# Substitutions in a minibinder against glucosamine 6-phosphate N-acetyltransferase

A leucine in the N-terminal loop, offering a binder both its hydrophobic side chain and its backbone, was the most distinctive residue of this site on glucosamine 6-phosphate N-acetyltransferase from Rhabditomorpha. All structures and effects on binding were computed rather than measured.

Target sequence: MPLLQPHVESILKSAGSSGKSLFDASVLTSEVLGNVPEGLAVRPLHIADFDKGYLDLLSQLTTVGPVTREQFNERFLVMQHTQPTAYYVVVIEDESSQKVVGSATLVIEWKFIHSASCRGRVEDVVIDANMRGKKLGALLNRILVALAKNIGGFLKLL

Starting minibinder, 83 residues: STPAEREHDRHKMELVRLLMRFDREVQAGRDPRRYLRQAERELERVKRFMRENPLTPELRAAAEELVRLAEAAIADMRRIANQ

Structure prediction before any mutation:
């Protein structure tokens, strides 16, 4: 176990920090979110989601292998520090269990072609086996598509 | 966010990165002291940032908390590096 992980977590969670969430949660507007089923929260990936079963959820999609807290935190920081923001990992938290039960990633590719446009890809869509049949994968896809349209439209206006 | 808020966040994330690199070196059986020295220097940059910039009360409180947390972490890094 890494000896300094309690310190790393304390610093990441400290006041005045944008570091808790992978990206600015304000981009997930009520318009982008739409109708979210009662009892579920859709939000950015949080650094603390390591403790809410995030990697276990991903293991239902593909091979995750051994990922330590240190490795998770480092990858989180890499994605978070990328400017402009290119990694939107969005999760569904079940409010009753306080576990992450769904995840999808929007990756933004910045281009020179097509008048310096950008392209969004939705990847790594997974819903916990016990939550399937509720159209949550379609929900995440719709949310990420709406988010991508806002990002692209916003950038074109700039 | 303001430039001062962004600079605070940069210091915070650099400290986190240095702590994580220190741990990696220890676990690999390598000498971690480069990262201890870098963490000490980064903490001094935070203190300088607080002295040289007009900060809102909220950002000053956040920076003071960061200093306290970093000092606790660096104390442990020193203890580990001296084993």
């Amino acid at each position: 176990m890494p000896l300094l992980q309690p310190h790393v977590e304390s610093i990441l969670k400290s006041a005045g920090s944008s570091g808790k969430s992978l990206f600015d949660a304000s981009v997930l507007t009520s318009e982008v979110l739409g109708n979210v089923p009662e009892g579920l929260a859709v939000r950015p990936l949080h650094i603390a989601d390591f403790d809410k079963g995030y990697l276990d959820l991903l293991s239902q999609l593909t091979t995750v292998g051994p990922v330590t807290r240190e490795q998770f935190n480092e990858r989180f920081l890499v994605m978070q520090h990328t400017q402009p923001t290119a990694y939107y990992v969005v999760v569904i938290e079940d409010e009753s269990s306080q576990k992450v039960v769904g995840s999808a990633t929007l990756v933004i590719e910045w281009k020179f072609i097509h008048s310096a446009s950008c392209r969004g890809r939705v990847e790594d869509v997974v819903i916990d086996a016990n939550m399937r049949g509720k159209k949550l994968g379609a929900l995440l896809n719709r949310i990420l598509v709406a988010l991508a349209k806002n990002i692209g439209g916003f950038l074109k206006l700039l | 966010s303001t430039p001062a808020e962004r600079e605070h966040d940069r210091h915070k994330m650099e400290l986190v990165r240095l702590l994580m690199r220190f741990d990696r070196e220890v676990q690999a059986g390598r000498d971690p002291r480069r990262y201890l020295r870098q963490a000490e220097r980064e903490l001094e940059r935070v203190k300088r940032f607080m002295r040289e910039n007009p900060l809102t009360p909220e950002l000053r409180a956040a920076a003071e908390e960061l200093v306290r947390l970093a000092e606790a972490a660096i104390a442990d890094m020193r203890r580990i590096a001296n084993q």

That leucine, target Leu4, lay against binder Leu19, Phe22, Asp23 and Met77. Binder helix 1 ran along the target's N-terminal segment and its helix spanning Glu70 to His81, while helix 3 met only the N-terminal segment. Each candidate was made from, and compared with, the best design so far, termed the reference.

## 1. K12H

K12H was predicted to strengthen binding and was carried forward. In helix 1, Lys12 had hydrogen-bonded to target Ser17 and the backbone of Ile11, Leu12 and Ser14. His12 instead rested against target Ile11, Ser14 and Ala15, bonding to the side chain and backbone of Ser14. The compact ring may suit this helix end better than a flexible lysine. Elsewhere, binder Asp9 and Glu14 gained hydrogen bonds, while Glu65 lost its contacts.

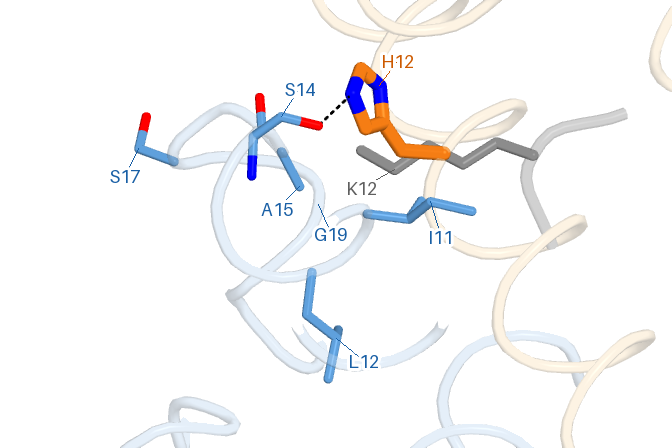
K12H, with the old side chain in gray, the new one in orange and target residues, including Ile11, Ser14, Ala15 and Ser17, in blue. Only one of the repeated predictions is pictured each time, with dashes for its possible hydrogen bonds; only those that persist from model to model count as bonds in the text.

## 2. H12K/Q27M

The predicted effect of H12K/Q27M was negative, and neither substitution was kept. The restored lysine exchanged the hydrogen bonds to target Ser14 for bonds to Ser17 and the Ile11 backbone. Further along helix 1, Met27 leaned on target Pro2, which Gln27 had only grazed. Given the first candidate, losing histidine was the likelier cause, although Q27M was not tested alone.

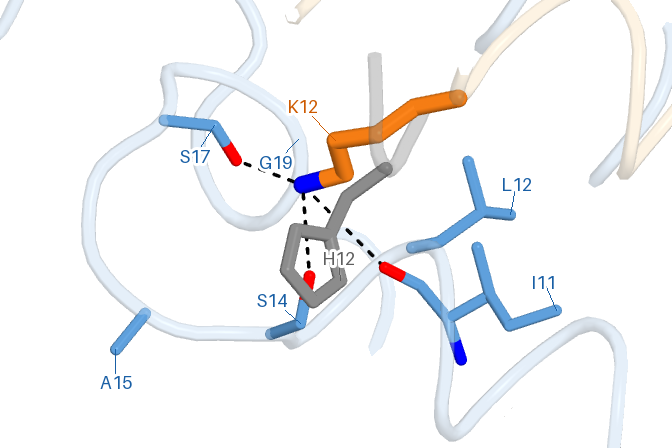
H12K beside target Ile11, Ser14, Ala15 and Ser17.

## 3. D9P

With D9P the modelled interface deteriorated, so the reference stood. Asp9, in helix 1, had hydrogen-bonded to the target loop at Gly16, Ser18 and Gly19, whereas proline scarcely reached Ser18. Its side chain cannot form such bonds, and it may also have strained the helix.

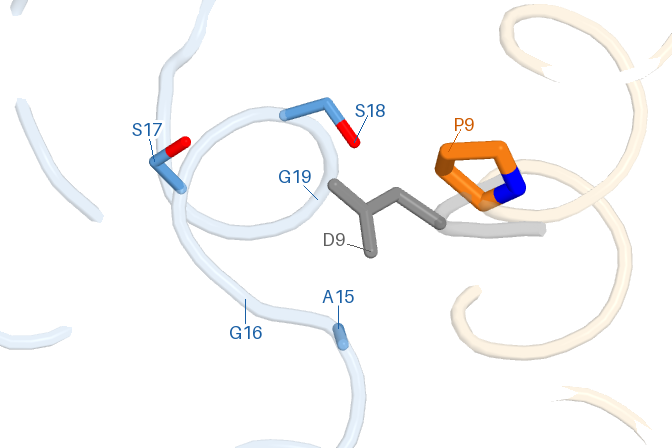
D9P beside the target segment from Ala15 to Gly19.

## 4. R17F

The modelled interface improved with R17F, which entered the reference. Arg17, in helix 1, had lain against target Leu77 and His81. Phenylalanine kept those partners and added Val78, suggesting that an aromatic ring suits this largely nonpolar patch better than a charged group.

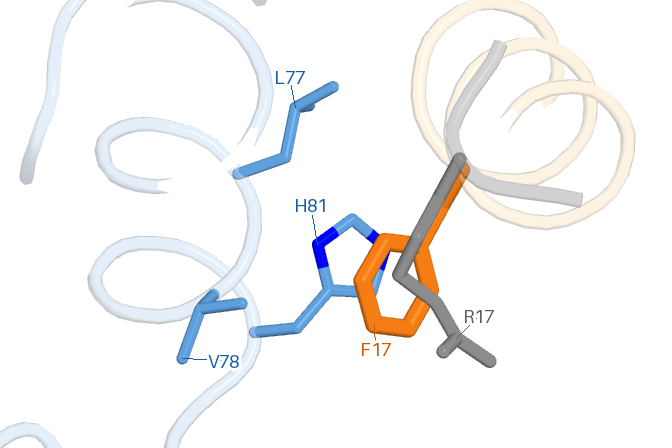
R17F with target Leu77, Val78 and His81.

## 5. H8N/L69E

H8N/L69E had a positive predicted effect, and both substitutions were retained. Position 8, in helix 1, made no lasting target contact as either residue. In helix 3, Glu69 preserved the packing of Leu69 against target Ser10 and Ile11, extended it to His7, and hydrogen-bonded to His7 and Ser10. Binder Leu66 also reached target Ile11. A carboxylate matching these polar side chains plausibly explains the gain, but neither substitution was tested separately.

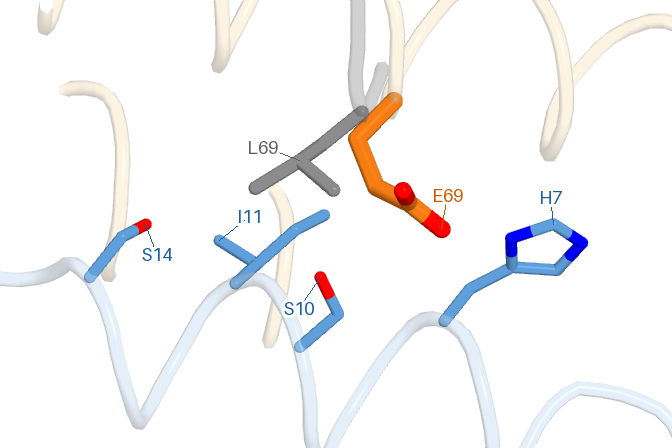
L69E with target His7, Ser10, Ile11 and Ser14.

## 6. D76E

D76E left predicted binding essentially unchanged and was not adopted. The longer side chain, in helix 3, gave up the hydrogen bond to target His7 and settled against Leu4, perhaps an even trade.

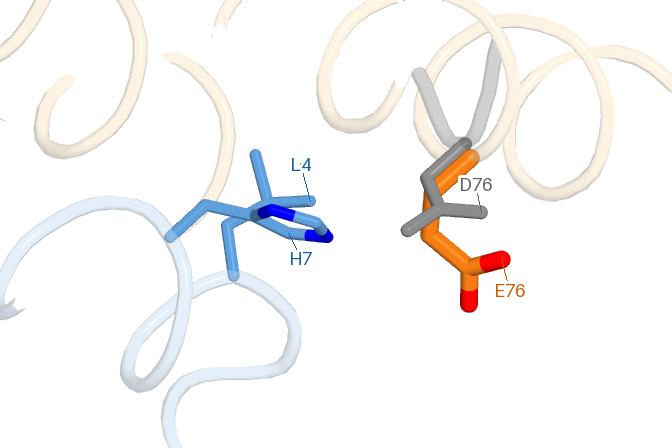
D76E near target Leu4 and His7.

## 7. A73R

A73R was predicted to weaken binding greatly and was discarded. Like alanine, arginine at this helix 3 position touched target His7. However, binder Glu69 lost its hydrogen bond to His7 and its packing against Ser10, and binder Leu66 parted from target Ile11. The bulky cation probably crowded this region, at a cost that a new salt bridge from binder Arg21 to target Glu74 did not offset.

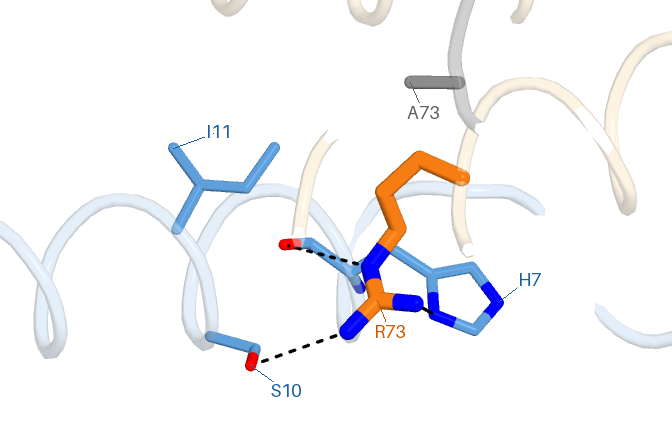
A73R with target His7, Ser10 and Ile11.

## 8. M13Q

The predicted effect of M13Q was strongly negative, and methionine stayed. Met13, in helix 1, had rested on target Leu12 and Gly19. Glutamine kept Gly19, reached Gln80 and hydrogen-bonded to the Ser18 backbone, but left Leu12. Hydrophobic cover of that leucine was apparently worth more than the new bond, possibly because an amide is costly to withdraw from water.

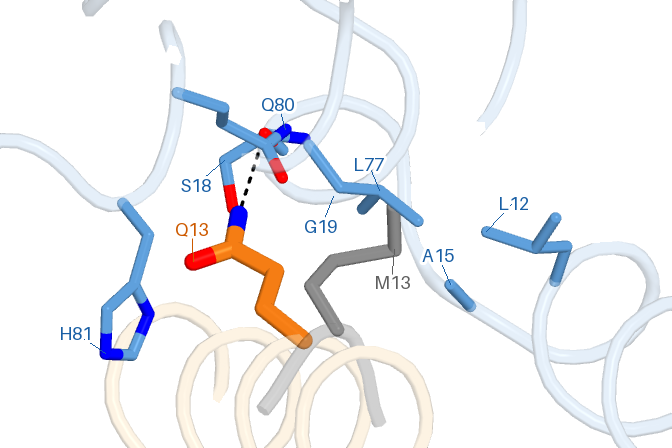
M13Q among target residues including Leu12, Ser18, Gly19 and Gln80.

## 9. R6Q

R6Q was neutral in the prediction and was not kept. Both side chains, early in helix 1, merely brushed target Ser18, so little was at stake in removing the charge.

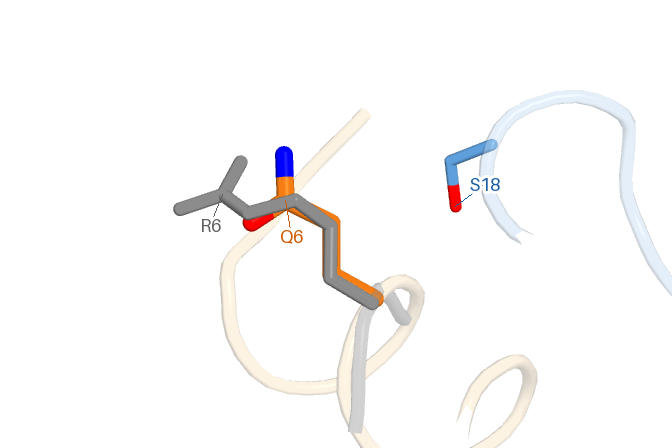
R6Q near target Ser18.

## 10. R33S

With R33S the modelled interface neither improved nor deteriorated, and the reference remained. This helix 2 position had no persistent contact with the target before or after the substitution.

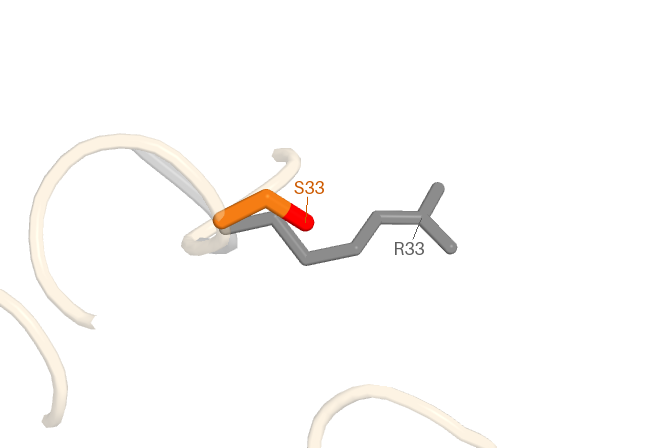
R33S, with no target residue close enough to be drawn.

## 11. M20K

M20K was predicted to weaken binding and was set aside. Met20, in helix 1, had spanned target Val8, Asn73 and Glu74. Lysine kept Val8, exchanged Asn73 for Leu77 and formed a salt bridge with Glu74, while binder Phe17 lost target Val78. The ion pair may not have repaid the cost of placing a charge among nonpolar side chains.

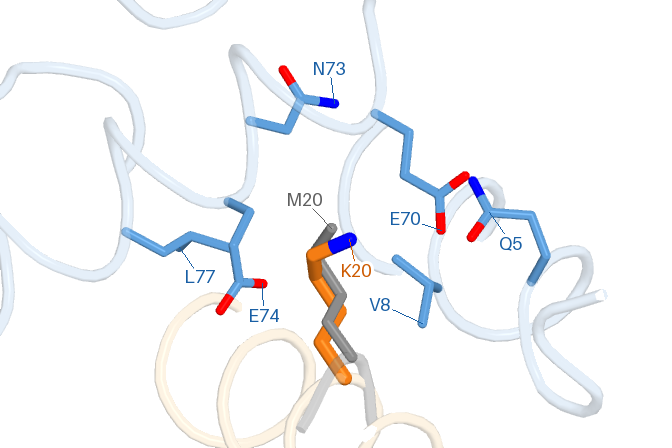
M20K among target residues including Val8, Asn73, Glu74 and Leu77.

## 12. L19W

The modelled interface deteriorated with L19W, so leucine was retained. Leu19, in helix 1, had fitted against target Leu4, His7 and Val8, and tryptophan added Ile11 to these. Meanwhile, target Val8 lost binder Met20 and gained Val16. The large ring may have disturbed the local packing, although the contacts alone did not explain the result.

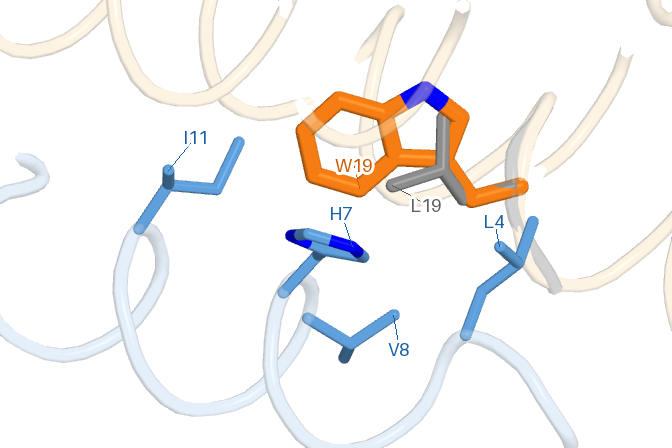
L19W with target Leu4, His7, Val8 and Ile11.

## 13. A73G

A73G made no appreciable difference to predicted binding and was not carried forward. Alanine had packed against target His7, whereas glycine only skimmed His7 and Leu4. Taken with A73R, this suggested that small size mattered more at this helix 3 position than the methyl group's contact.

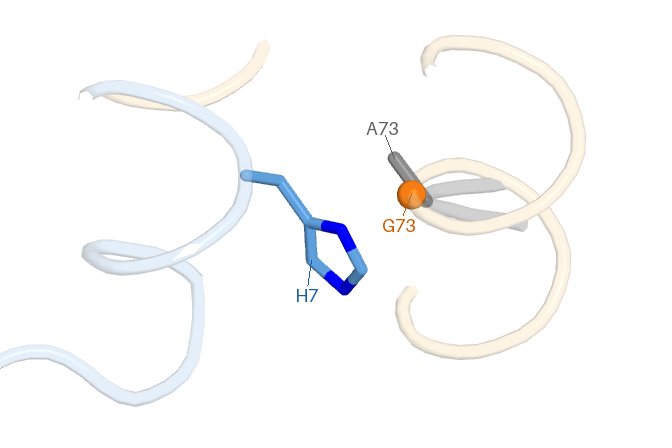
A73G beside target His7.

## 14. V16A

The predicted effect of V16A was neutral, and valine remained. Val16, in helix 1, had touched target Ile11 and Leu12, while alanine touched Leu12 and Leu77. Binder Met20 also reached target Leu77, so repacking may have compensated for the smaller side chain.

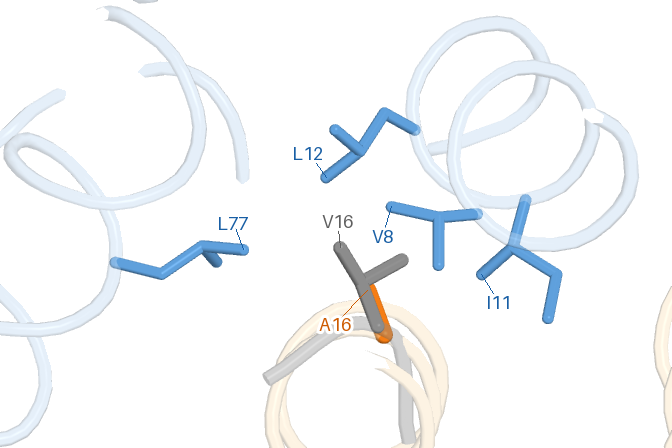
V16A with target Val8, Ile11, Leu12 and Leu77.

## 15. Q27E

Predicted binding stayed about the same with Q27E, which was not adopted. Gln27, in helix 1, had made only glancing contact with target Met1 and Pro2, and glutamate made none that lasted, consistent with a peripheral position.

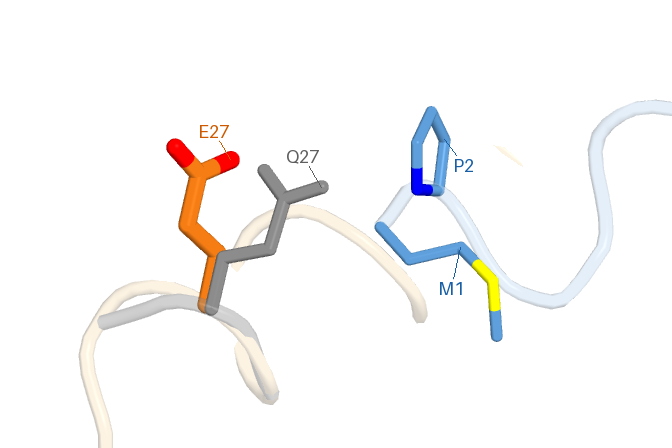
Q27E near target Met1 and Pro2.

## Final design and preferences of the site

The best design was candidate 5, carrying H8N/K12H/R17F/L69E. It was predicted to bind far better than the starting design, and its interface was modelled with confidence.

Final sequence: STPAERENDRHHMELVFLLMRFDREVQAGRDPRRYLRQAERELERVKRFMRENPLTPELRAAAEELVREAEAAIADMRRIANQ

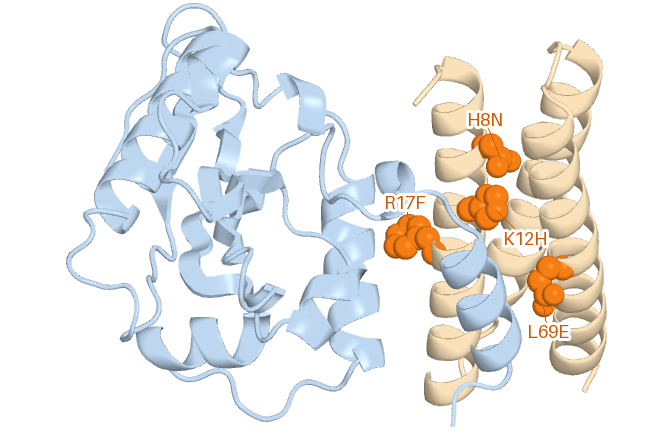
The final complex, with the target in pale blue, the binder in pale orange and the H8N/K12H/R17F/L69E side chains as orange spheres.

The predictions favored a nonpolar core on binder helix 1: Met13 on target Leu12, Phe17 on target Leu77, Val78 and His81, and Leu19 and Met20 around target Val8. Around it they favored hydrogen-bonding side chains: Asp9 at the target's Gly16 loop, His12 at target Ser14 and, probably, Glu69 at target His7 and Ser10. The bonds from binder Asp23 to the backbone of target Leu3 and Leu4, and the salt bridge from binder Arg24 to target Glu74, persisted but were not probed.

Binder positions 6, 16, 27, 33 and 76 tolerated the single substitutions tried, and position 73 accepted a small residue. The predictions disfavored proline at 9, lysine at 12 or 20, tryptophan at 19 and, most strongly, a polar amide at 13 or a bulky arginine at 73.